Target, a ubiquitin-like domain-containing protein from Eubacteriales: MKKIIITIVKKSRDESEEIRCDIEVPTEVRTDTLTKDIVQTLEGYCKKPMKADGGTGLYLCRREKALEPEKTFAENEVRNGDIILITEN

Starting nanobody, numbered sequentially along the chain: QVKLQQSGGGLVQPGGSLRLSCAASESISNDDLMGWYRQAPGNQRELVATIAGGGGKNYADSVKGRFTISRDNAKNTVYLQMNNLEPGDTAVYYCNLGVREGRGVRIMYWGQGTQVTVSS

Computed backbone of the complex, before any changes:
Amino acid sequence: MKKIIITIVKKSRDESEEIRCDIEVPTEVRTDTLTKDIVQTLEGYCKKPMKADGGTGLYLCRREKALEPEKTFAENEVRNGDIILITEN
Amino acid sequence: QVKLQQSGGGLVQPGGSLRLSCAASESISNDDLMGWYRQAPGNQRELVATIAGGGGKNYADSVKGRFTISRDNAKNTVYLQMNNLEPGDTAVYYCNLGVREGRGVRIMYWGQGTQVTVSS
Repeated sequence: MKKIIITIVKKSRDESEEIRCDIEVPTEVRTDTLTKDIVQTLEGYCKKPMKADGGTGLYLCRREKALEPEKTFAENEVRNGDIILITEN
Repeated sequence: QVKLQQSGGGLVQPGGSLRLSCAASESISNDDLMGWYRQAPGNQRELVATIAGGGGKNYADSVKGRFTISRDNAKNTVYLQMNNLEPGDTAVYYCNLGVREGRGVRIMYWGQGTQVTVSS
């Protein structure tokens, strides 16, 4: 399975803190499924719960576009080294 | 907060050898993947070699037969033995620890980098 390394970024609700780390992710999994895996991984990393009630999306900085949840990272044109922002409603 | 401390590197003539070391600040589990990446100026960081907790090794085609990755679990340390070095091996080498926290996703931790220069 093809994998890439990206930088995942999440800012706190009051924007006083930022989680930023590199993660290795598969490119052939649907974005909606992968988002759940990413959030779960970050909860383990920062050792606190993250919002899981829906409305979580991913934003690709290089293309200035939200990722389409039904497409894979490959189909959304995510590349090795991209910065992906976690967005919430 | 895992920290990776690298050592080794330097200047060597073509055909020479170097050994890189990378010590992790915390215990490394069998599900974790350690390895080495390298980055030459103007290029993306590229995989060199990885070693899994179970001992499975993977190498980039360009280094197969010349480089050997190994680990010492008691010391939480991974090693890269680099033999028959070529000018194309010149790069900053980064130790990597990939920690599996969920399905198919790994958190990537990086060492500080060490320069390897192969020049006559």

All structures and outcomes here come from comparing computed predictions, not from measurements.

## Design 1

What does p.Tyr109Ala do to the starting nanobody?

Result: It is predicted to bind far more weakly. In the binder's CDR3 loop, Tyr109 rests against target Tyr45, and with alanine there is no reliable model of the complex. Losing that ring contact is a plausible cause. The starting nanobody remains the template, the best design so far and the basis for the next.

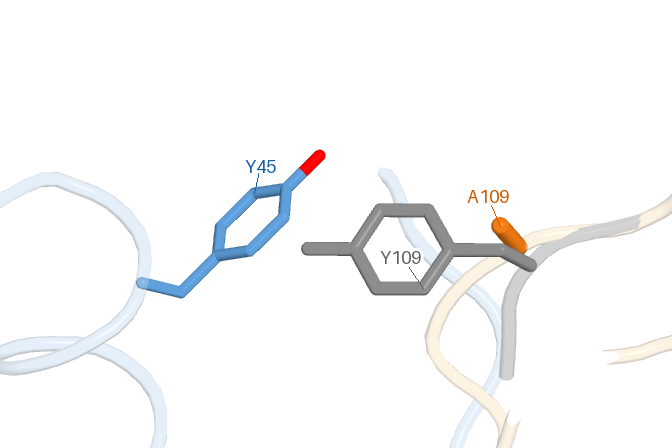
p.Tyr109Ala beside target Tyr45, overlaid on the template's pose, with the old side chain gray, the new one orange and the target blue. Each close-up shows one of several predicted models, with close polar atoms joined by dashes; the text follows the consensus of the predictions, so the two can differ.

## Design 2

How does p.Gly102Tyr + p.Val105Lys + p.Arg106Asn + p.Tyr109Met fare?

Result: Much weaker binding is predicted, and the template stays. Binder Val105 sits against target Ile23, Val25, Asp37 and Thr41, while binder Arg106 forms a salt bridge with target Glu24. Putting a charge on that partly hydrophobic patch and removing the bridge could both hurt, but the variant cannot be placed with confidence.

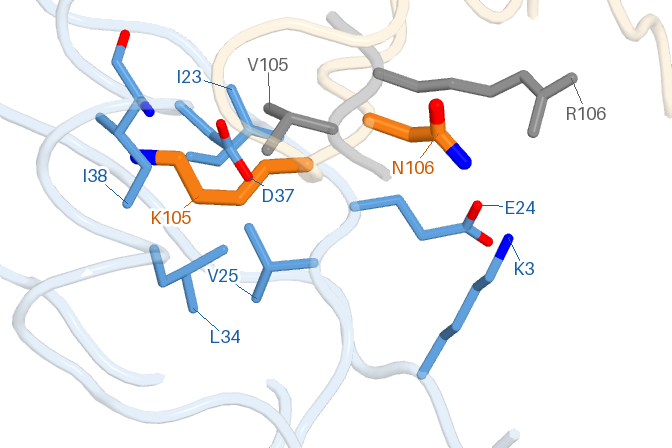
p.Val105Lys and p.Arg106Asn, overlaid on the template's pose, near target Ile23, Glu24 and Val25.

## Design 3

What follows from p.Gly104Asn + p.Val105Tyr + p.Arg106Ser?

Result: This design is also predicted to bind far more weakly and is dropped. Serine cannot keep the salt bridge to target Glu24, and tyrosine may be too bulky for the site of binder Val105. Without a dependable structure, neither explanation can be singled out.

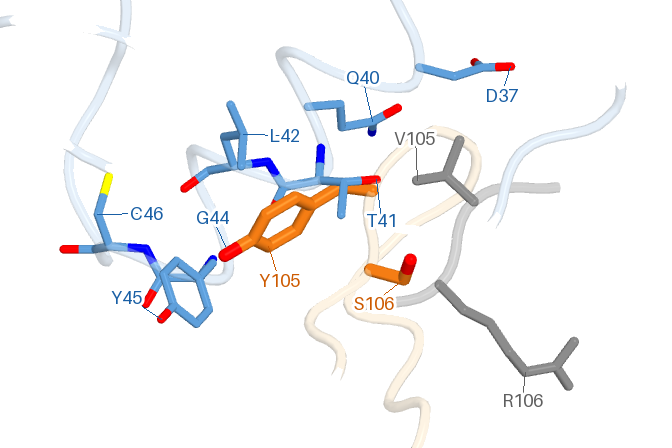
p.Val105Tyr and p.Arg106Ser, overlaid on the template's pose, with target Asp37, Thr41 and Tyr45.

## Design 4

What is the effect of p.Glu101Thr + p.Arg103Phe + p.Val105Ala + p.Ile107Leu?

Result: Predicted binding is about the same, so the template holds. Binder Thr101 gains a hydrogen bond to target Thr41, Phe103 lies against target Val29 and Asp37, and Leu107 reaches target Cys21. Binder Ala105, however, only grazes the patch that valine covers, so gains and losses may cancel.

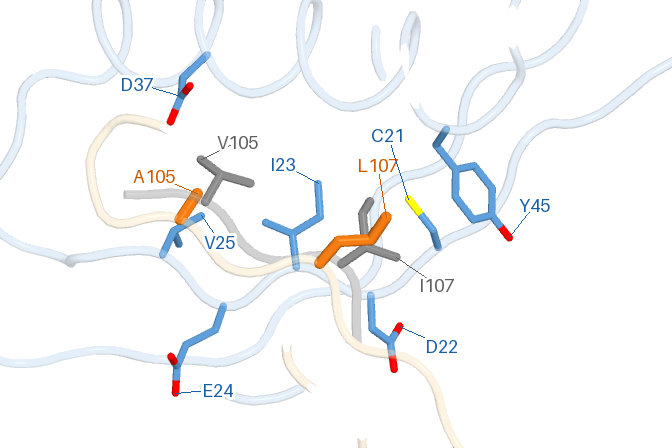
p.Ile107Leu and p.Val105Ala with target Cys21, Ile23, Val25 and Tyr45.

## Design 5

Where does p.Gly102Arg + p.Arg106Lys + p.Ile107Ser + p.Tyr109Phe lead?

Result: The prediction is for far weaker binding, and nothing is kept. Binder Ile107 normally leans on Thr41 and Tyr45 in the target's helical region, a contact that small, polar serine would probably lose. No trustworthy complex emerges, and the other three changes may share the blame.

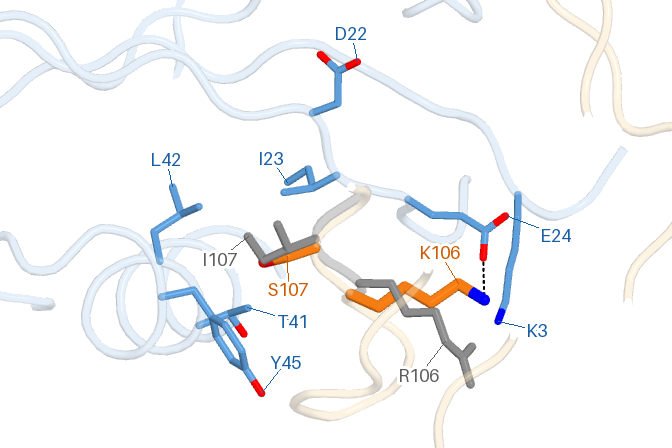
p.Arg106Lys and p.Ile107Ser with target Glu24, Thr41 and Tyr45.

## Design 6

What does p.Val105Ile do alone?

Result: The nanobody is predicted to bind more tightly, and this design becomes the template. Isoleucine keeps valine's contacts with target Asp37 and Thr41, but meets Leu34 and Ile38 on the target's helix in place of Ile23 and Val25 on its strand. One extra carbon probably fills the hydrophobic space between helix and strand better.

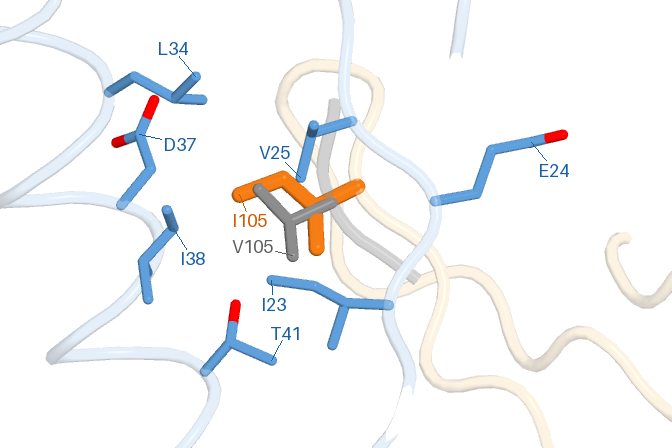
p.Val105Ile among target Ile23, Val25, Leu34 and Ile38.

## Design 7

How does the new template respond to p.Arg103His + p.Ile107Lys + p.Tyr109Leu?

Result: The variant is predicted to bind more weakly and is set aside. Binder His103 gains a hydrogen bond to target Asp37, but Leu109 finds no lasting partner and Ile105 shifts off target Ile38 and Thr41. Binder Lys107 keeps isoleucine's contacts and adds target Cys21, though its charge may suit that uncharged surface poorly.

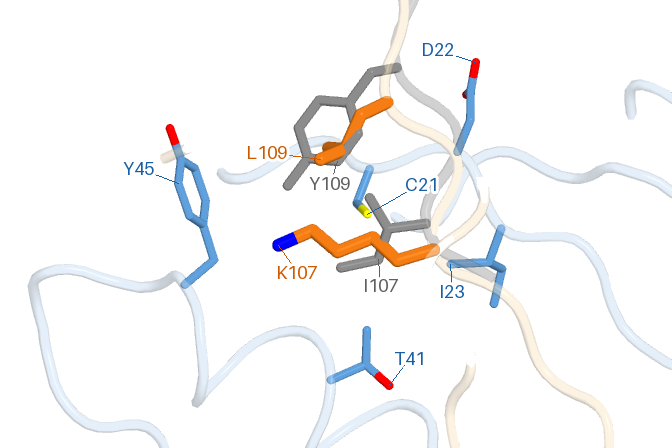
p.Ile107Lys and p.Tyr109Leu with target Cys21, Thr41 and Tyr45.

## Design 8

What comes of p.Ser29Ala?

Result: Modelled binding is essentially unchanged, and the template keeps serine. Neither residue at this CDR1 position makes a steady contact with the target, which probably explains the indifference.

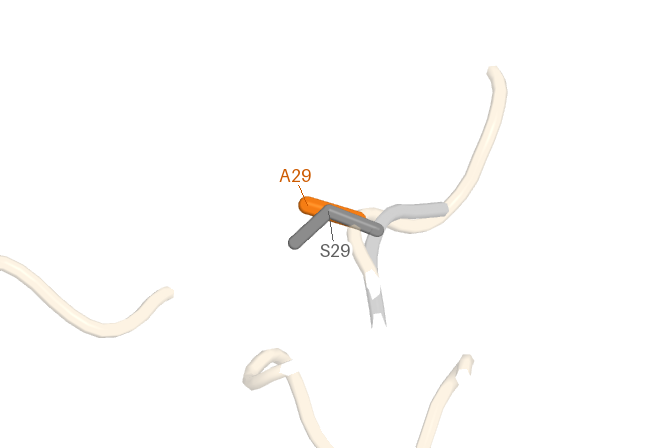
p.Ser29Ala, with no target residue near enough to draw.

## Design 9

How does p.Arg103Lys compare with the template?

Result: The two are predicted to bind about equally well, so arginine stays. Both side chains are long and positively charged, and both rest against the target's acidic Asp37.

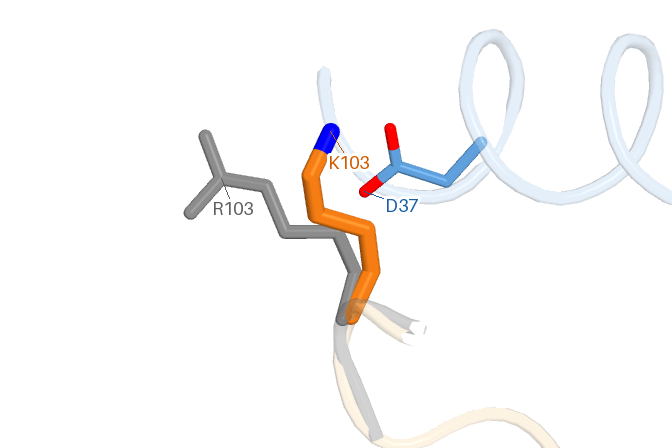
p.Arg103Lys next to target Asp37.

## Design 10

What happens with p.Gly104Trp + p.Arg106His + p.Ile107Gly + p.Met108Trp?

Result: Predicted binding weakens sharply, and the template stands. The changes remove the arginine that pairs with target Glu24 and the isoleucine that meets target Thr41 and Tyr45. They also put a large ring in place of binder Met108, which fits against target Ile5, Asp22, Ile23 and Glu24. Lost contacts and crowding are both possible, but the variant's placement is too uncertain to tell.

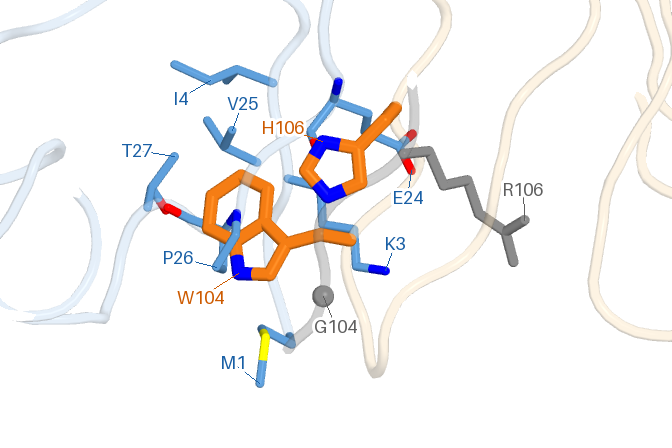
p.Gly104Trp and p.Arg106His, overlaid on the template's pose, near target Lys3, Glu24 and Pro26.

## Design 11

What is the outcome of p.Glu101Ile + p.Gly102Thr + p.Gly104Asn?

Result: Tighter binding is predicted, and all three changes enter the template. Where glycine only brushes the surface, binder Asn104 nestles against target Pro26, Val29 and Leu34 and hydrogen-bonds to Asp37. Binder Thr102 also reaches target Asp37 as binder Arg103 leaves it, while Ile101 keeps the contact with target Thr41. Replacing two glycines may fill empty space and steady the loop, although no change is tested alone.

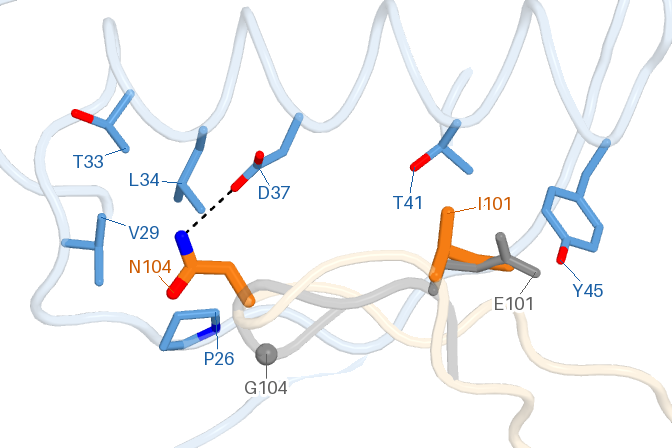
p.Gly104Asn and p.Glu101Ile with target Pro26, Val29, Leu34, Asp37 and Thr41.

## Design 12

How does p.Leu33Ile + p.Gly98Ala + p.Ile107Val + p.Tyr109His turn out?

Result: It is predicted to bind more tightly and takes over as the template. Binder Tyr109 by now only skims target Tyr45, whereas His109 presses against it and forms a hydrogen bond. Binder Val107 trades target Thr41 for Cys21 while keeping Tyr45. Nearby, binder Val99 also meets target Tyr45, and Thr102 gains a hydrogen bond to target Asp37. The closer fit around that tyrosine may explain the gain, though binder Ile33 and Ala98, which make no steady contact, could help indirectly.

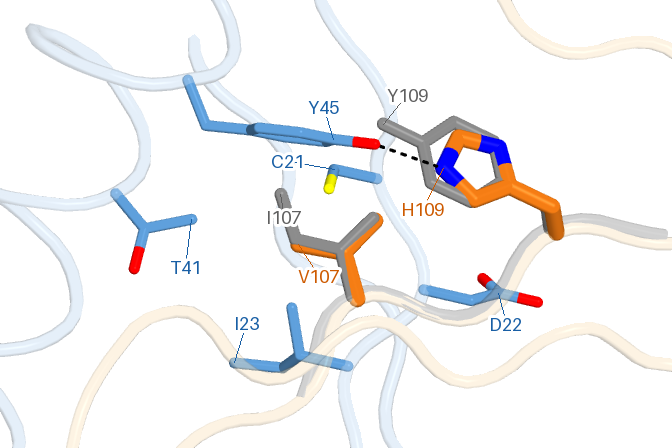
p.Ile107Val and p.Tyr109His with target Cys21, Thr41 and Tyr45.

## Design 13

What does p.Ile105Pro bring?

Result: With proline, the nanobody is predicted to bind more weakly, so isoleucine stays. Proline touches the target's helix at Asp37, Ile38 and Thr41 but gives up Ile23 and Val25 on the strand, which isoleucine reaches in this template. Binder Val99 also loses target Tyr45, and Thr102 switches hydrogen bonds, suggesting that the rigid ring reshapes the loop.

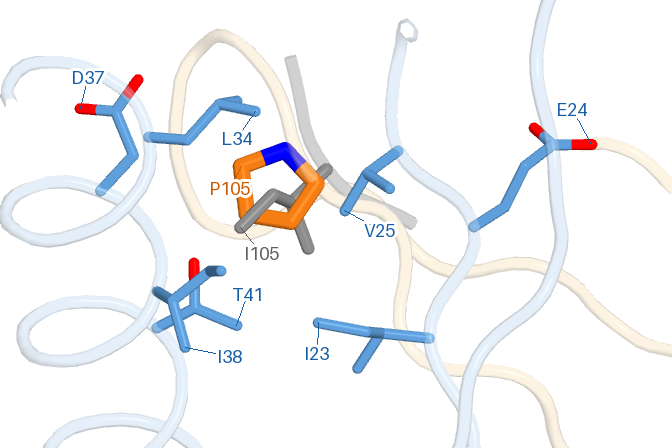
p.Ile105Pro among target Ile23, Val25, Asp37, Ile38 and Thr41.

## Design 14

How does p.Asn104Leu fare?

Result: Expected binding hardly moves, and asparagine is retained. Leucine covers the same target residues, Pro26, Val29 and Leu34, and touches Asp37 without the hydrogen bond. Filling this space may therefore matter more than making that bond.

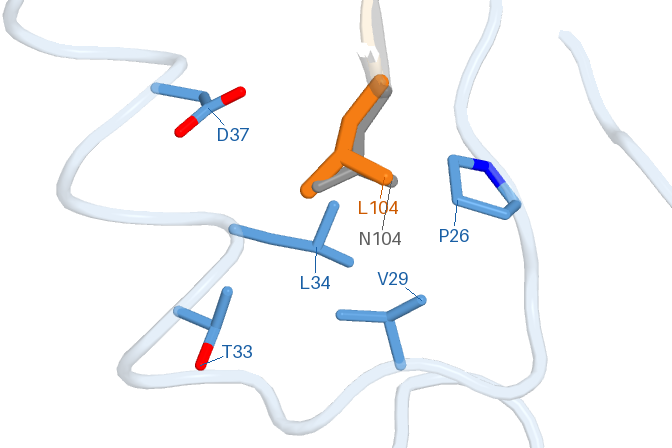
p.Asn104Leu with target Pro26, Val29, Leu34 and Asp37.

## Design 15

What is the effect of p.Arg106Lys on its own?

Result: Binding is predicted to stay level, leaving the template as it is. Both residues make a backbone-to-backbone hydrogen bond with target Glu24 and sit near the like charge of target Lys3. Lysine adds a salt bridge to Glu24 that arginine lacks in this template, with no evident benefit. This tolerance hints that the loss in design 5 lies with its other changes.

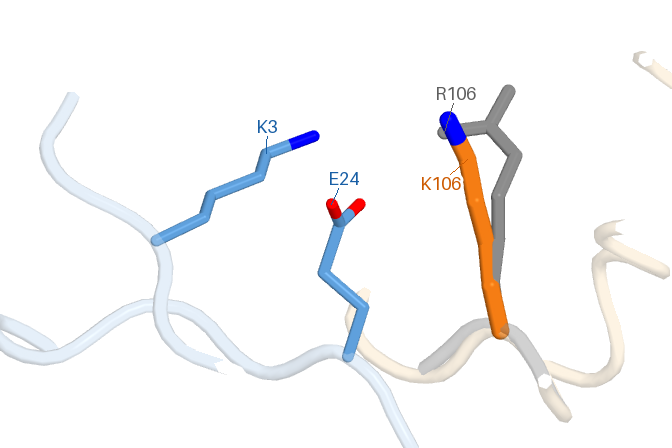
p.Arg106Lys with target Lys3 and Glu24.

## Design 16

What follows from p.Val99Leu?

Result: The design is predicted to bind about as tightly as the template and is not adopted. Valine and leucine both lie against target Tyr45, and the longer side chain finds no new partner.

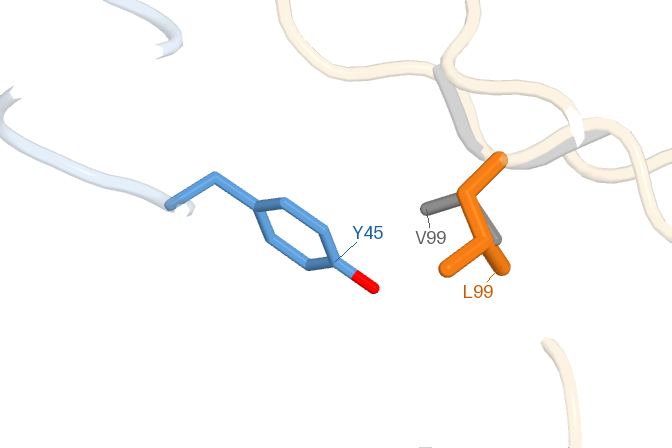
p.Val99Leu beside target Tyr45.

## Design 17

What happens with p.Ile101Glu + p.Asn104Gly + p.Ile105Val + p.Val107Ile?

Result: Restoring these four starting residues gives weaker predicted binding, so the template is unchanged. Binder Gly104 loses asparagine's snug fit and its hydrogen bond to target Asp37. Binder Val105 and Ile107 give up target Ile38 and Cys21, respectively, and both touch Thr41. Binder Val99 also parts from target Tyr45, and Thr102 loses its hydrogen bond to target Asp37, which suggests that the loop's contacts depend on one another.

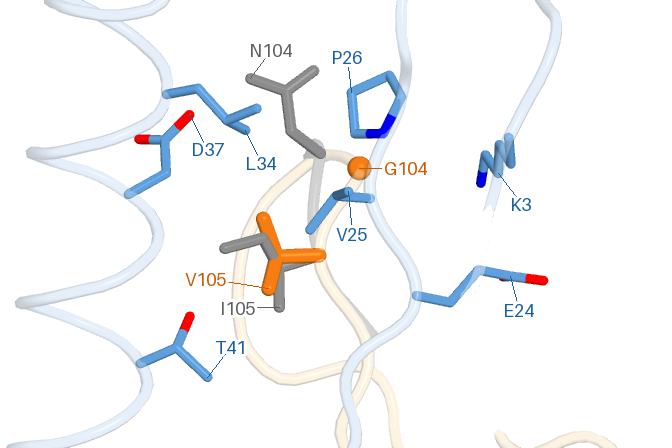
p.Ile105Val and p.Asn104Gly with target Val25, Pro26, Leu34 and Asp37.

## The best design

Design 12 is the best overall and is predicted to bind far more tightly than the starting nanobody, with a confidently modelled interface. It carries p.Leu33Ile + p.Gly98Ala + p.Glu101Ile + p.Gly102Thr + p.Gly104Asn + p.Val105Ile + p.Ile107Val + p.Tyr109His.

Its sequence: QVKLQQSGGGLVQPGGSLRLSCAASESISNDDIMGWYRQAPGNQRELVATIAGGGGKNYADSVKGRFTISRDNAKNTVYLQMNNLEPGDTAVYYCNLAVRITRNIRVMHWGQGTQVTVSS

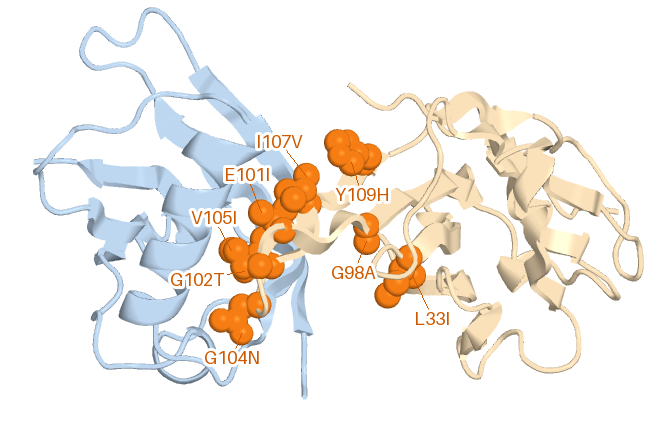
The whole final complex, with the target pale blue, the binder pale orange and the side chains that differ from the start as orange spheres.

## What this target wants

The predictions favor a CDR3 that pairs with the target's strand while covering the neighboring helical surface. Binder residues 106 and 108 make backbone hydrogen bonds to target Glu24 and Asp22, with arginine or lysine serving at 106. Binder Met108 and the framework residues Tyr37 and Trp110 gather on target Ile5.

The clearest preference is for isoleucine at binder position 105, between strand and helix, over valine or proline. A medium-sized side chain, asparagine or leucine, suits 104, and Thr102 offers a hydrogen bond to target Asp37. Around target Tyr45, the favored design has aliphatic residues at 99, 101 and 107 and a hydrogen-bonding ring at 109, though much of that evidence comes from combined changes.

The predictions argue against alanine at 109 and proline at 105. Less certainly, because these appear only in combinations, they disfavor lysine or tyrosine at 105, losing the positive charge at 106, glycine, serine or lysine at 107, and tryptophan at 104 or 108.